Reading the interface of a CheY minibinder

The target is the chemotaxis response regulator CheY from Brachyspira: MPSTPLGFNSKNGKQYKVMIVDDSSIIRIAEKKILLSEDFNVVMEADNAMAALKYLREIPDKPDIIMLDFEMPQMNGIDLLKRIRALNYEGKIVVVTSHTNKDTFMEFVNLKVDTYIAKPIQRQIIIAHLARILGRFDYL

The starting design is a 76-residue minibinder: MKKSRFKNKRDMKQRLGSLKNQLKRLIDSVSPSDRDAIKHLIKQADIFDEDDDVDPDDLEELIELMEDIIEHLESK

Predicted complex (target, then binder):
């Protein structure tokens, strides 16, 4: 039996809105291709932290999910997460990272990061993580 | 019925090799973080090329991703 596409929110009949924050255009293209194939609505791509924060501050219809690159060169990823929380963002935060240590992991918990995904990105890994945080266990 | 642009895995692997070479020519003109992403794609292409049992759907997906990336990089 076909399931509802992962990117479709059956509670409101709309696609989940995703913002991608990553300075690598190549990683954004790969993530977007995966997200679109699962029927997500990619509403914003930001190639730097300040562009992402500006969008979150100014656009009333906030994204449901932020895919956030932890290792951007201009801003510490912890500092960006703190700024996102200071804006009272209530959607899901998915961190994409090359690695993490115990102290960084504790900061993810403290800042209520919903999940993290190790680079290099893989379709099946992204789908599994998104399915879990969205409660779509039929996708697993 | 799957509708593929390719007749067989040999044609797919030939295309993959051509795309890999195009990425190699672009690698010095991109940002450091994009360079790392390109290196990963090239490594994945090598893995798929050496795998006689690779799923054709996975192979075509990588081809399409690499095509999208090259088109993006060349649109500057």
């Amino acid at each position: 039996m076909p399931s509802t596409p992962l990117g479709f929110n059956s509670k409101n009949g709309k696609q989940y809105k995703v913002m991608i924050v990553d300075d690598s255009s190549i990683i954004r293209i790969a993530e977007k291709k995966i997200l679109l194939s699962e029927d997500f609505n990619v509403v914003m791509e930001a190639d730097n932290a300040m562009a992402a924060l500006k969008y979150l501050r100014e656009i009333p219809d906030k994204p449901d999910i932020i895919m956030l690159d932890f290792e951007m060169p201009q801003m510490n990823g912890i500092d960006l997460l703190k700024r996102i929380r200071a804006l009272n963002y209530e959607g899901k935060i998915v961190v994409v990272t090359s690695h993490t240590n115990k102290d960084t992991f504790m900061e993810f918990v403290n800042l209520k990061v919903d999940t993290y995904i190790a680079k290099p990105i893989q379709r099946q890994i992204i789908i599994a993580h998104l399915a879990r945080i969205l409660g779509r266990f039929d996708y697993l | 019925m799957k509708k593929s642009r390719f007749k067989n895995k040999r044609d797919m692997k030939q295309r993959l090799g051509s795309l890999k070479n195009q990425l190699k020519r672009l690698i010095d003109s991109v940002s450091p973080s994009d360079r790392d992403a390109i290196k990963h794609l090239i490594k994945q292409a090598d893995i798929f090329d050496e795998d006689d049992d690779v799923d054709p759907d996975d192979l075509e997906e990588l081809i399409e991703l690499m095509e999208d990336i090259i088109e993006h990089l060349e649109s500057k």

The site comprises target S25, I26, I27, I29, A30, K33, R123 and Q124 in helices, and D23, S24 and P120 in loops. The binder faces it with its second and third helices. Nothing here is measured in a lab: both structures and outcomes are computed. Each variant adds mutations to the current lead, the best binder so far, which at first is the starting design.

1. True or false: D34T, L65D and L73Y change binding very little? Prediction: False; binding deteriorates sharply. In the lead, D34 on helix 2 hydrogen-bonds to target S24 and S25 and to the backbone of S25 and I26. On helix 3, L65 rests against target I29, A30 and K33, while L73 grazes target I26. The variant has no reliable placement, but losing the aspartate and putting a charge on a nonpolar patch are both plausible costs.

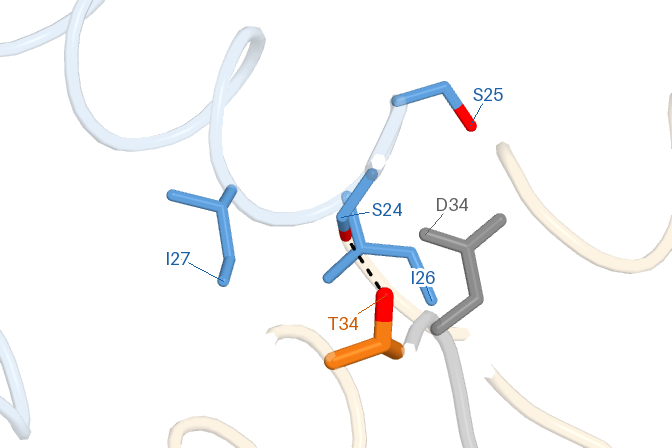
D34T beside target S24, S25, I26 and I27, with the old side chain gray, the new one orange and the target's residues blue. Throughout, dashed lines are the polar contacts of just the one model drawn; the discussion ignores those that don't recur across predictions.

2. What do S33L, D68S and H72N do to the interaction? Prediction: They loosen it greatly. The lead's S33 hydrogen-bonds to target D23, D68 forms a salt bridge with target K33, and H72 hydrogen-bonds to target S25 while leaning on target I29. The new contacts are uncertain, though leucine's side chain cannot hydrogen-bond and serine has no charge to offer lysine.

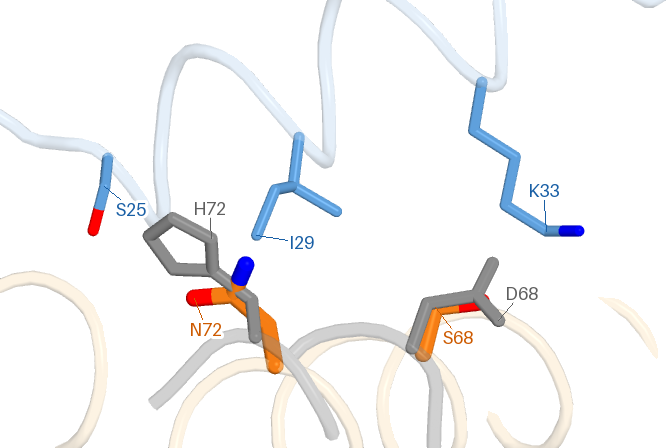
H72N and D68S with target S25, I29 and K33.

3. Would E64Q, L65Q and I69F be worth keeping? Prediction: No, binding declines steeply. Position 64 still skims target K33. Q65 keeps target A30 but exchanges target I29 and K33 for a hydrogen bond to the backbone of target I121. F69 lies against target I26 and A30 instead of I26 and I29. Binder S33 and Q44 gain contacts, but E61 loses its salt bridge to target R123, suggesting a shift into a poorer fit.

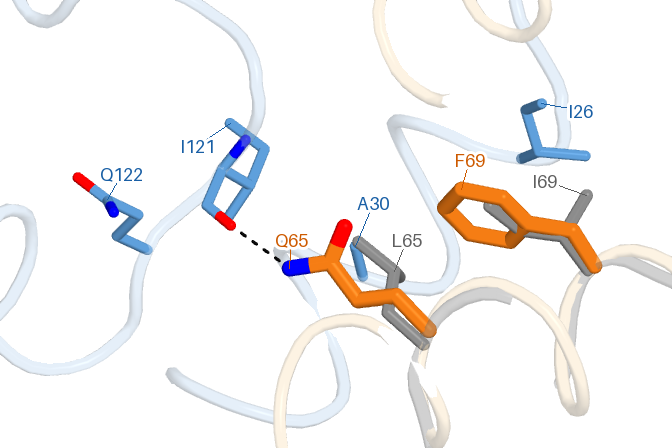
L65Q and I69F near target I26, A30, I121 and Q122, with the old binder laid onto the new pose.

4. True or false: D34L, A37Q and I38Y leave binding much as it is? Prediction: False; it becomes far weaker. All three original residues press against target I26, and the variant cannot be placed with confidence. Leucine forfeits D34's side-chain hydrogen bonds, and the larger residues at 37 and 38 may crowd the target's isoleucine.

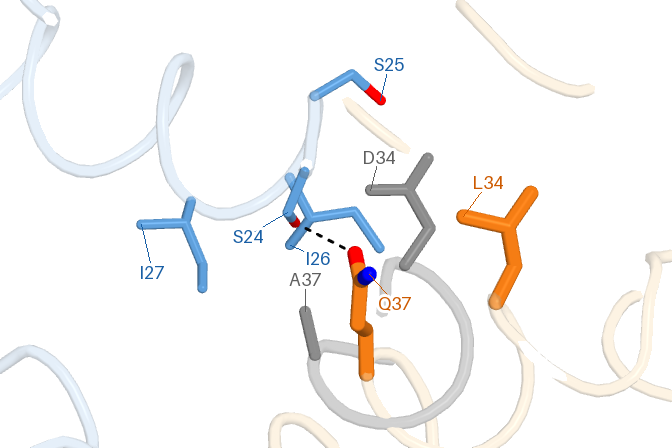
A37Q and D34L with target S24, S25, I26 and I27.

5. How do E64K and I69L affect the interaction? Prediction: It loosens greatly. E64 only brushes target K33, whereas I69 sits against target I26 and I29. No dependable pose emerges. The new lysine may repel target K33, or leucine's different branching may fit poorly despite its similar hydrophobicity.

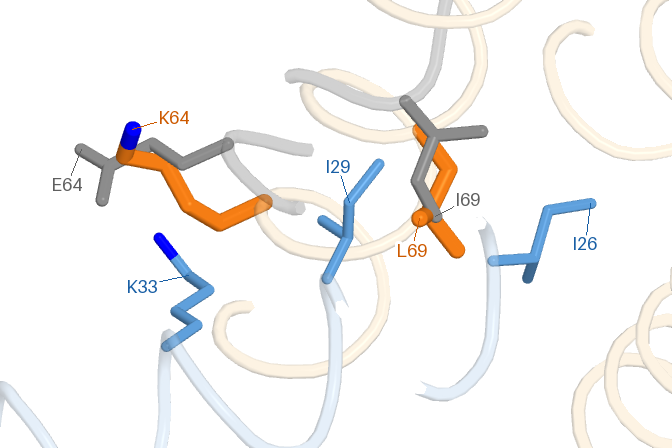
I69L and E64K with target I26, I29 and K33.

6. Are H40N, L41A and I69F worth adopting? Prediction: No, binding falls a long way. In the lead, H40 rests on target P120, L41 grazes target I26, and I69 covers target I26 and I29. The variant's arrangement is unresolved. I69F also appears in variant 3, which casts suspicion on it without isolating it.

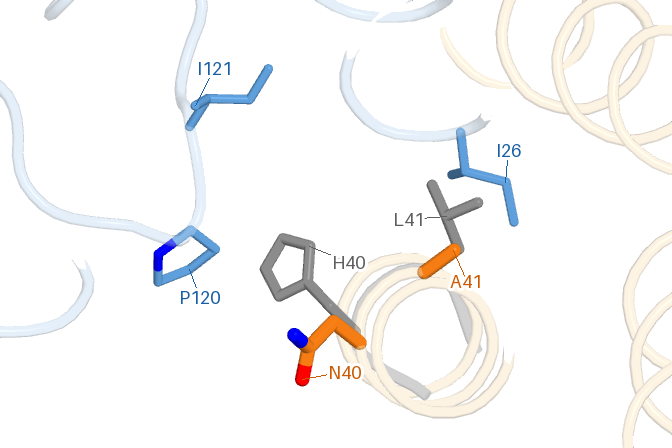
H40N and L41A near target I26, P120 and I121, with the variant laid onto the lead's pose.

7. True or false: E61Q and D68E change binding very little? Prediction: True. E68 preserves the salt bridge to target K33 and also reaches target I29, while Q61 gives up the bridge to target R123 and retains only a glancing contact. That bridge may be dispensable, or the two effects may cancel. Neither mutation is carried forward.

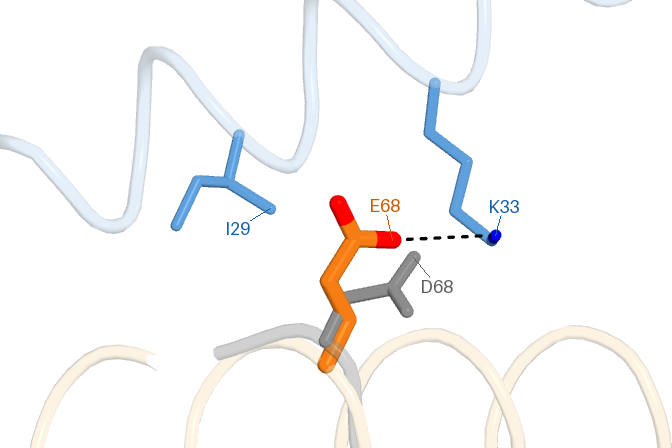
D68E with target I29 and K33.

8. What do D34E and E64F do to the interaction? Prediction: They weaken it severely. No trustworthy pose shows why. Glutamate keeps D34's charge, but its extra carbon could misalign the hydrogen bonds to target S24, S25 and I26. E64F also removes an acid near target K33, so length at position 34 is only one possible cause.

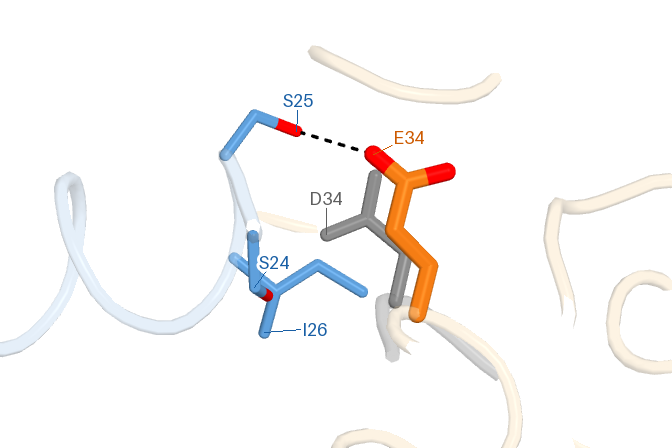
D34E with target S24, S25 and I26.

9. Would D34R, A37G and I38L earn a place in the lead? Prediction: No, binding drops sharply. These positions all meet target I26 in the lead, and their new contacts are unknown. Long, positive arginine is an unlikely substitute for a compact hydrogen-bond acceptor, and glycine removes a packing methyl group while tending to destabilize helices.

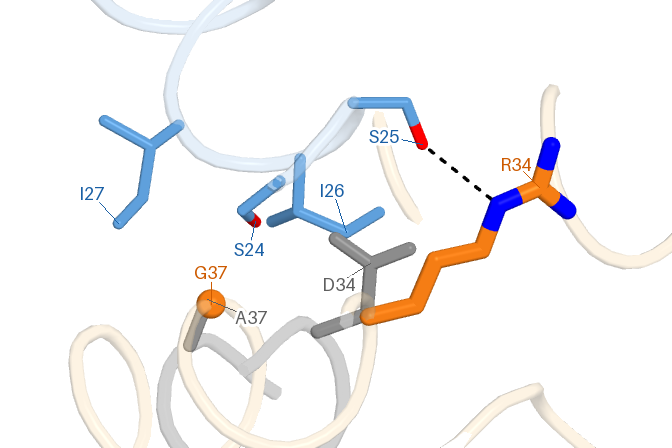
D34R and A37G with target S24, S25, I26 and I27.

10. True or false: D34Q, H40Y and E64Q make little difference? Prediction: False; binding deteriorates greatly. The mutations alter residues facing the target's serine pair, P120 and K33, respectively, and leave no clear docking position. Glutamine can hydrogen-bond, but it lacks the charge and short reach that seem to suit position 34.

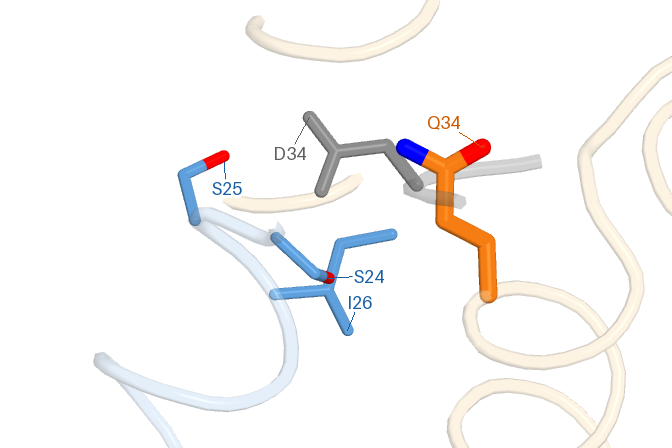
D34Q with target S24, S25 and I26.

11. What happens to the interaction with D34Y, H40F and I69L? Prediction: It becomes much looser. Aromatic rings replace the aspartate at the target's serines and the histidine on target P120, while the side chain on target I26 and I29 changes shape. Without a credible pose, the contacts cannot apportion the loss.

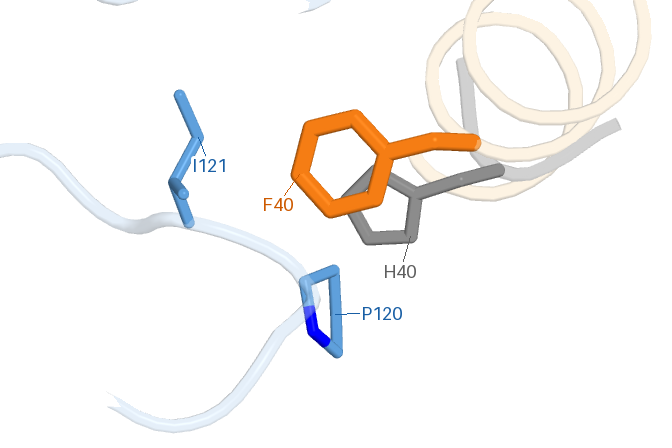
H40F near target P120 and I121, with the variant laid onto the lead's pose.

12. Are H40Y, E61D and I69P worth keeping? Prediction: No, binding declines heavily. Y40 trades target P120 for a hydrogen bond to target S98, and D61 touches target R123 without a salt bridge. P69 still meets target I26 and I29, but L65 loses target K33 and H72 loses target S25. Proline may distort helix 3, outweighing new contacts from binder S33 and E64.

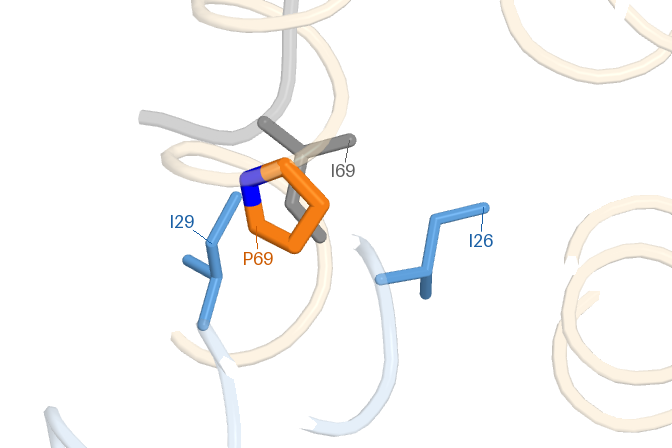
I69P with target I26 and I29.

13. True or false: binding barely responds to I38E and L73R? Prediction: False; it plainly weakens, though less than in the earlier losses. R73 grazes target I26 as leucine does, but E38 largely loses isoleucine's packing there. D34 also stops packing against target I26, and both D34 and H72 lose a hydrogen bond to target S25, although binder S31 and S33 gain contacts. A charge beside that nonpolar side chain may unsettle its neighbors.

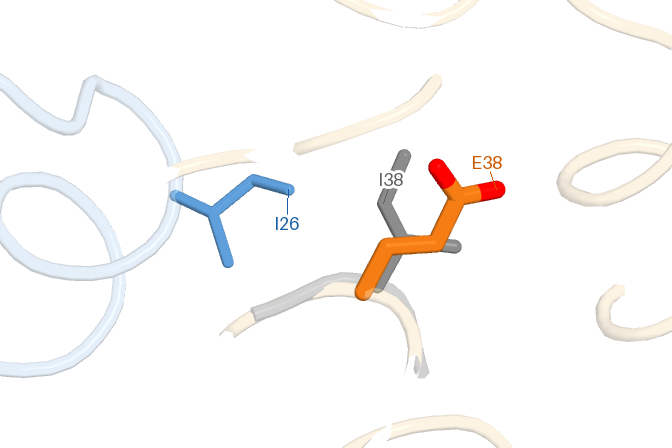
I38E with target I26.

14. What do S33A, H40D and K76Q do to the interaction? Prediction: They tighten it, and this variant becomes the current lead. A33 replaces a hydrogen bond to target D23 with packing against target D23 and S24. D40 stays on target P120, and position 76, in a loop, has no lasting target contact before or after. Alanine's preference for helices or the more negative overall charge could help, but no single mutation can be credited.

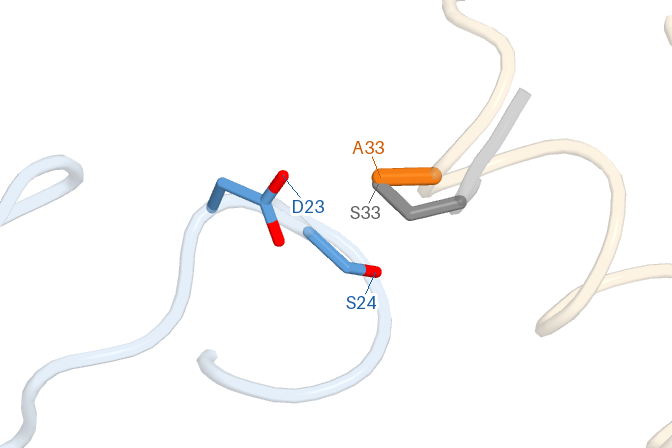
S33A with target D23 and S24.

15. Would I38F and E61D be worth adding? Prediction: Yes, binding improves, and both join the current lead. F38 keeps the contact with target I26 using a broader nonpolar surface. D61 loses the salt bridge to target R123, only skimming it and target K33. D34 gains packing against target S25, while A33 loses target S24 and L73 loses target I26. A better fit around the ring is plausible, though the mutations are not separated.

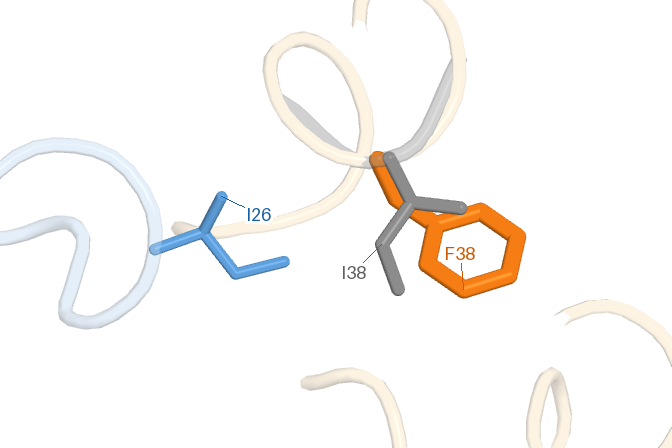
I38F with target I26.

16. True or false: D34V and I69M hardly affect binding? Prediction: False; it deteriorates sharply, so the lead stands. The variant's position is uncertain. Valine cannot reproduce D34's hydrogen bonds to target S24, S25 and I26, and flexible methionine may fit target I26 and I29 less snugly than isoleucine.

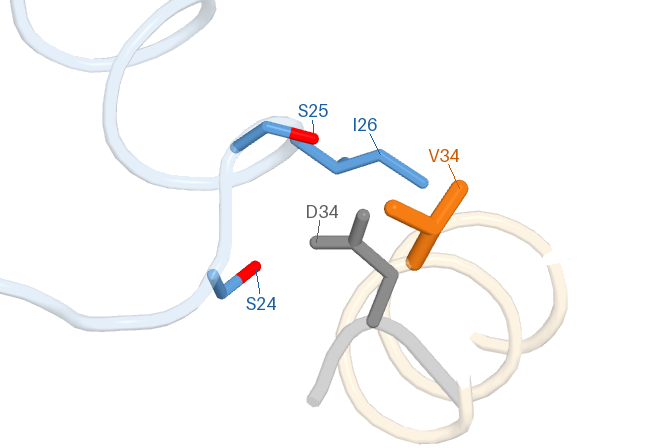
D34V near target S24, S25 and I26, with the variant laid onto the lead's pose.

17. What do Q14K and E60I do to the interaction? Prediction: Nothing notable; it holds. Position 14 on helix 1 and position 60 on helix 3 make no persistent target contact in either form, which probably explains the indifference. Neither mutation is kept.

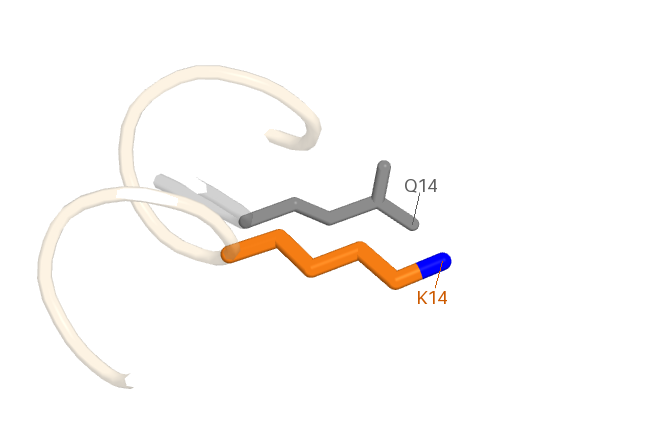
Q14K, with no target residue close enough to be drawn.

The best design is variant 15, which carries S33A, I38F, H40D, E61D and K76Q and is predicted to bind far better than the start, with a confidently modelled interface: MKKSRFKNKRDMKQRLGSLKNQLKRLIDSVSPADRDAFKDLIKQADIFDEDDDVDPDDLEDLIELMEDIIEHLESQ

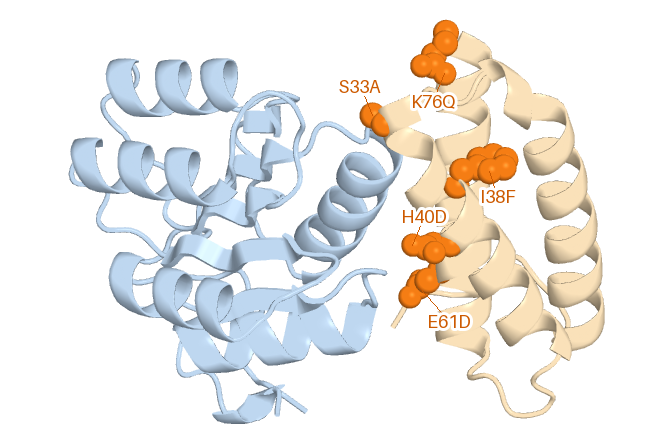
The final complex, with the target pale blue, the binder pale orange and the side chains that differ from the start as orange spheres.

The predictions favor a binder that surrounds target I26 and I29 with well-fitted nonpolar side chains: A37 and F38 on helix 2, and L65 and I69 on helix 3. Beside them, they favor a short acid, D34, hydrogen-bonding to the target's serines and adjoining backbone, with H72 also engaging target S25. Every variant that replaces D34 or I69 fares far worse, although each carries other mutations too.

Toward the edges, the favored design has a small A33 against target D23, D40 on target P120, and an acid at 68 paired with target K33, where glutamate also appears acceptable. The salt bridge from position 61 to target R123 seems optional. The predictions argue against charged or polar replacements at 38 and 65, proline or glycine in the contacting helices, and assuming that a conservative swap at 34 or 69 is harmless.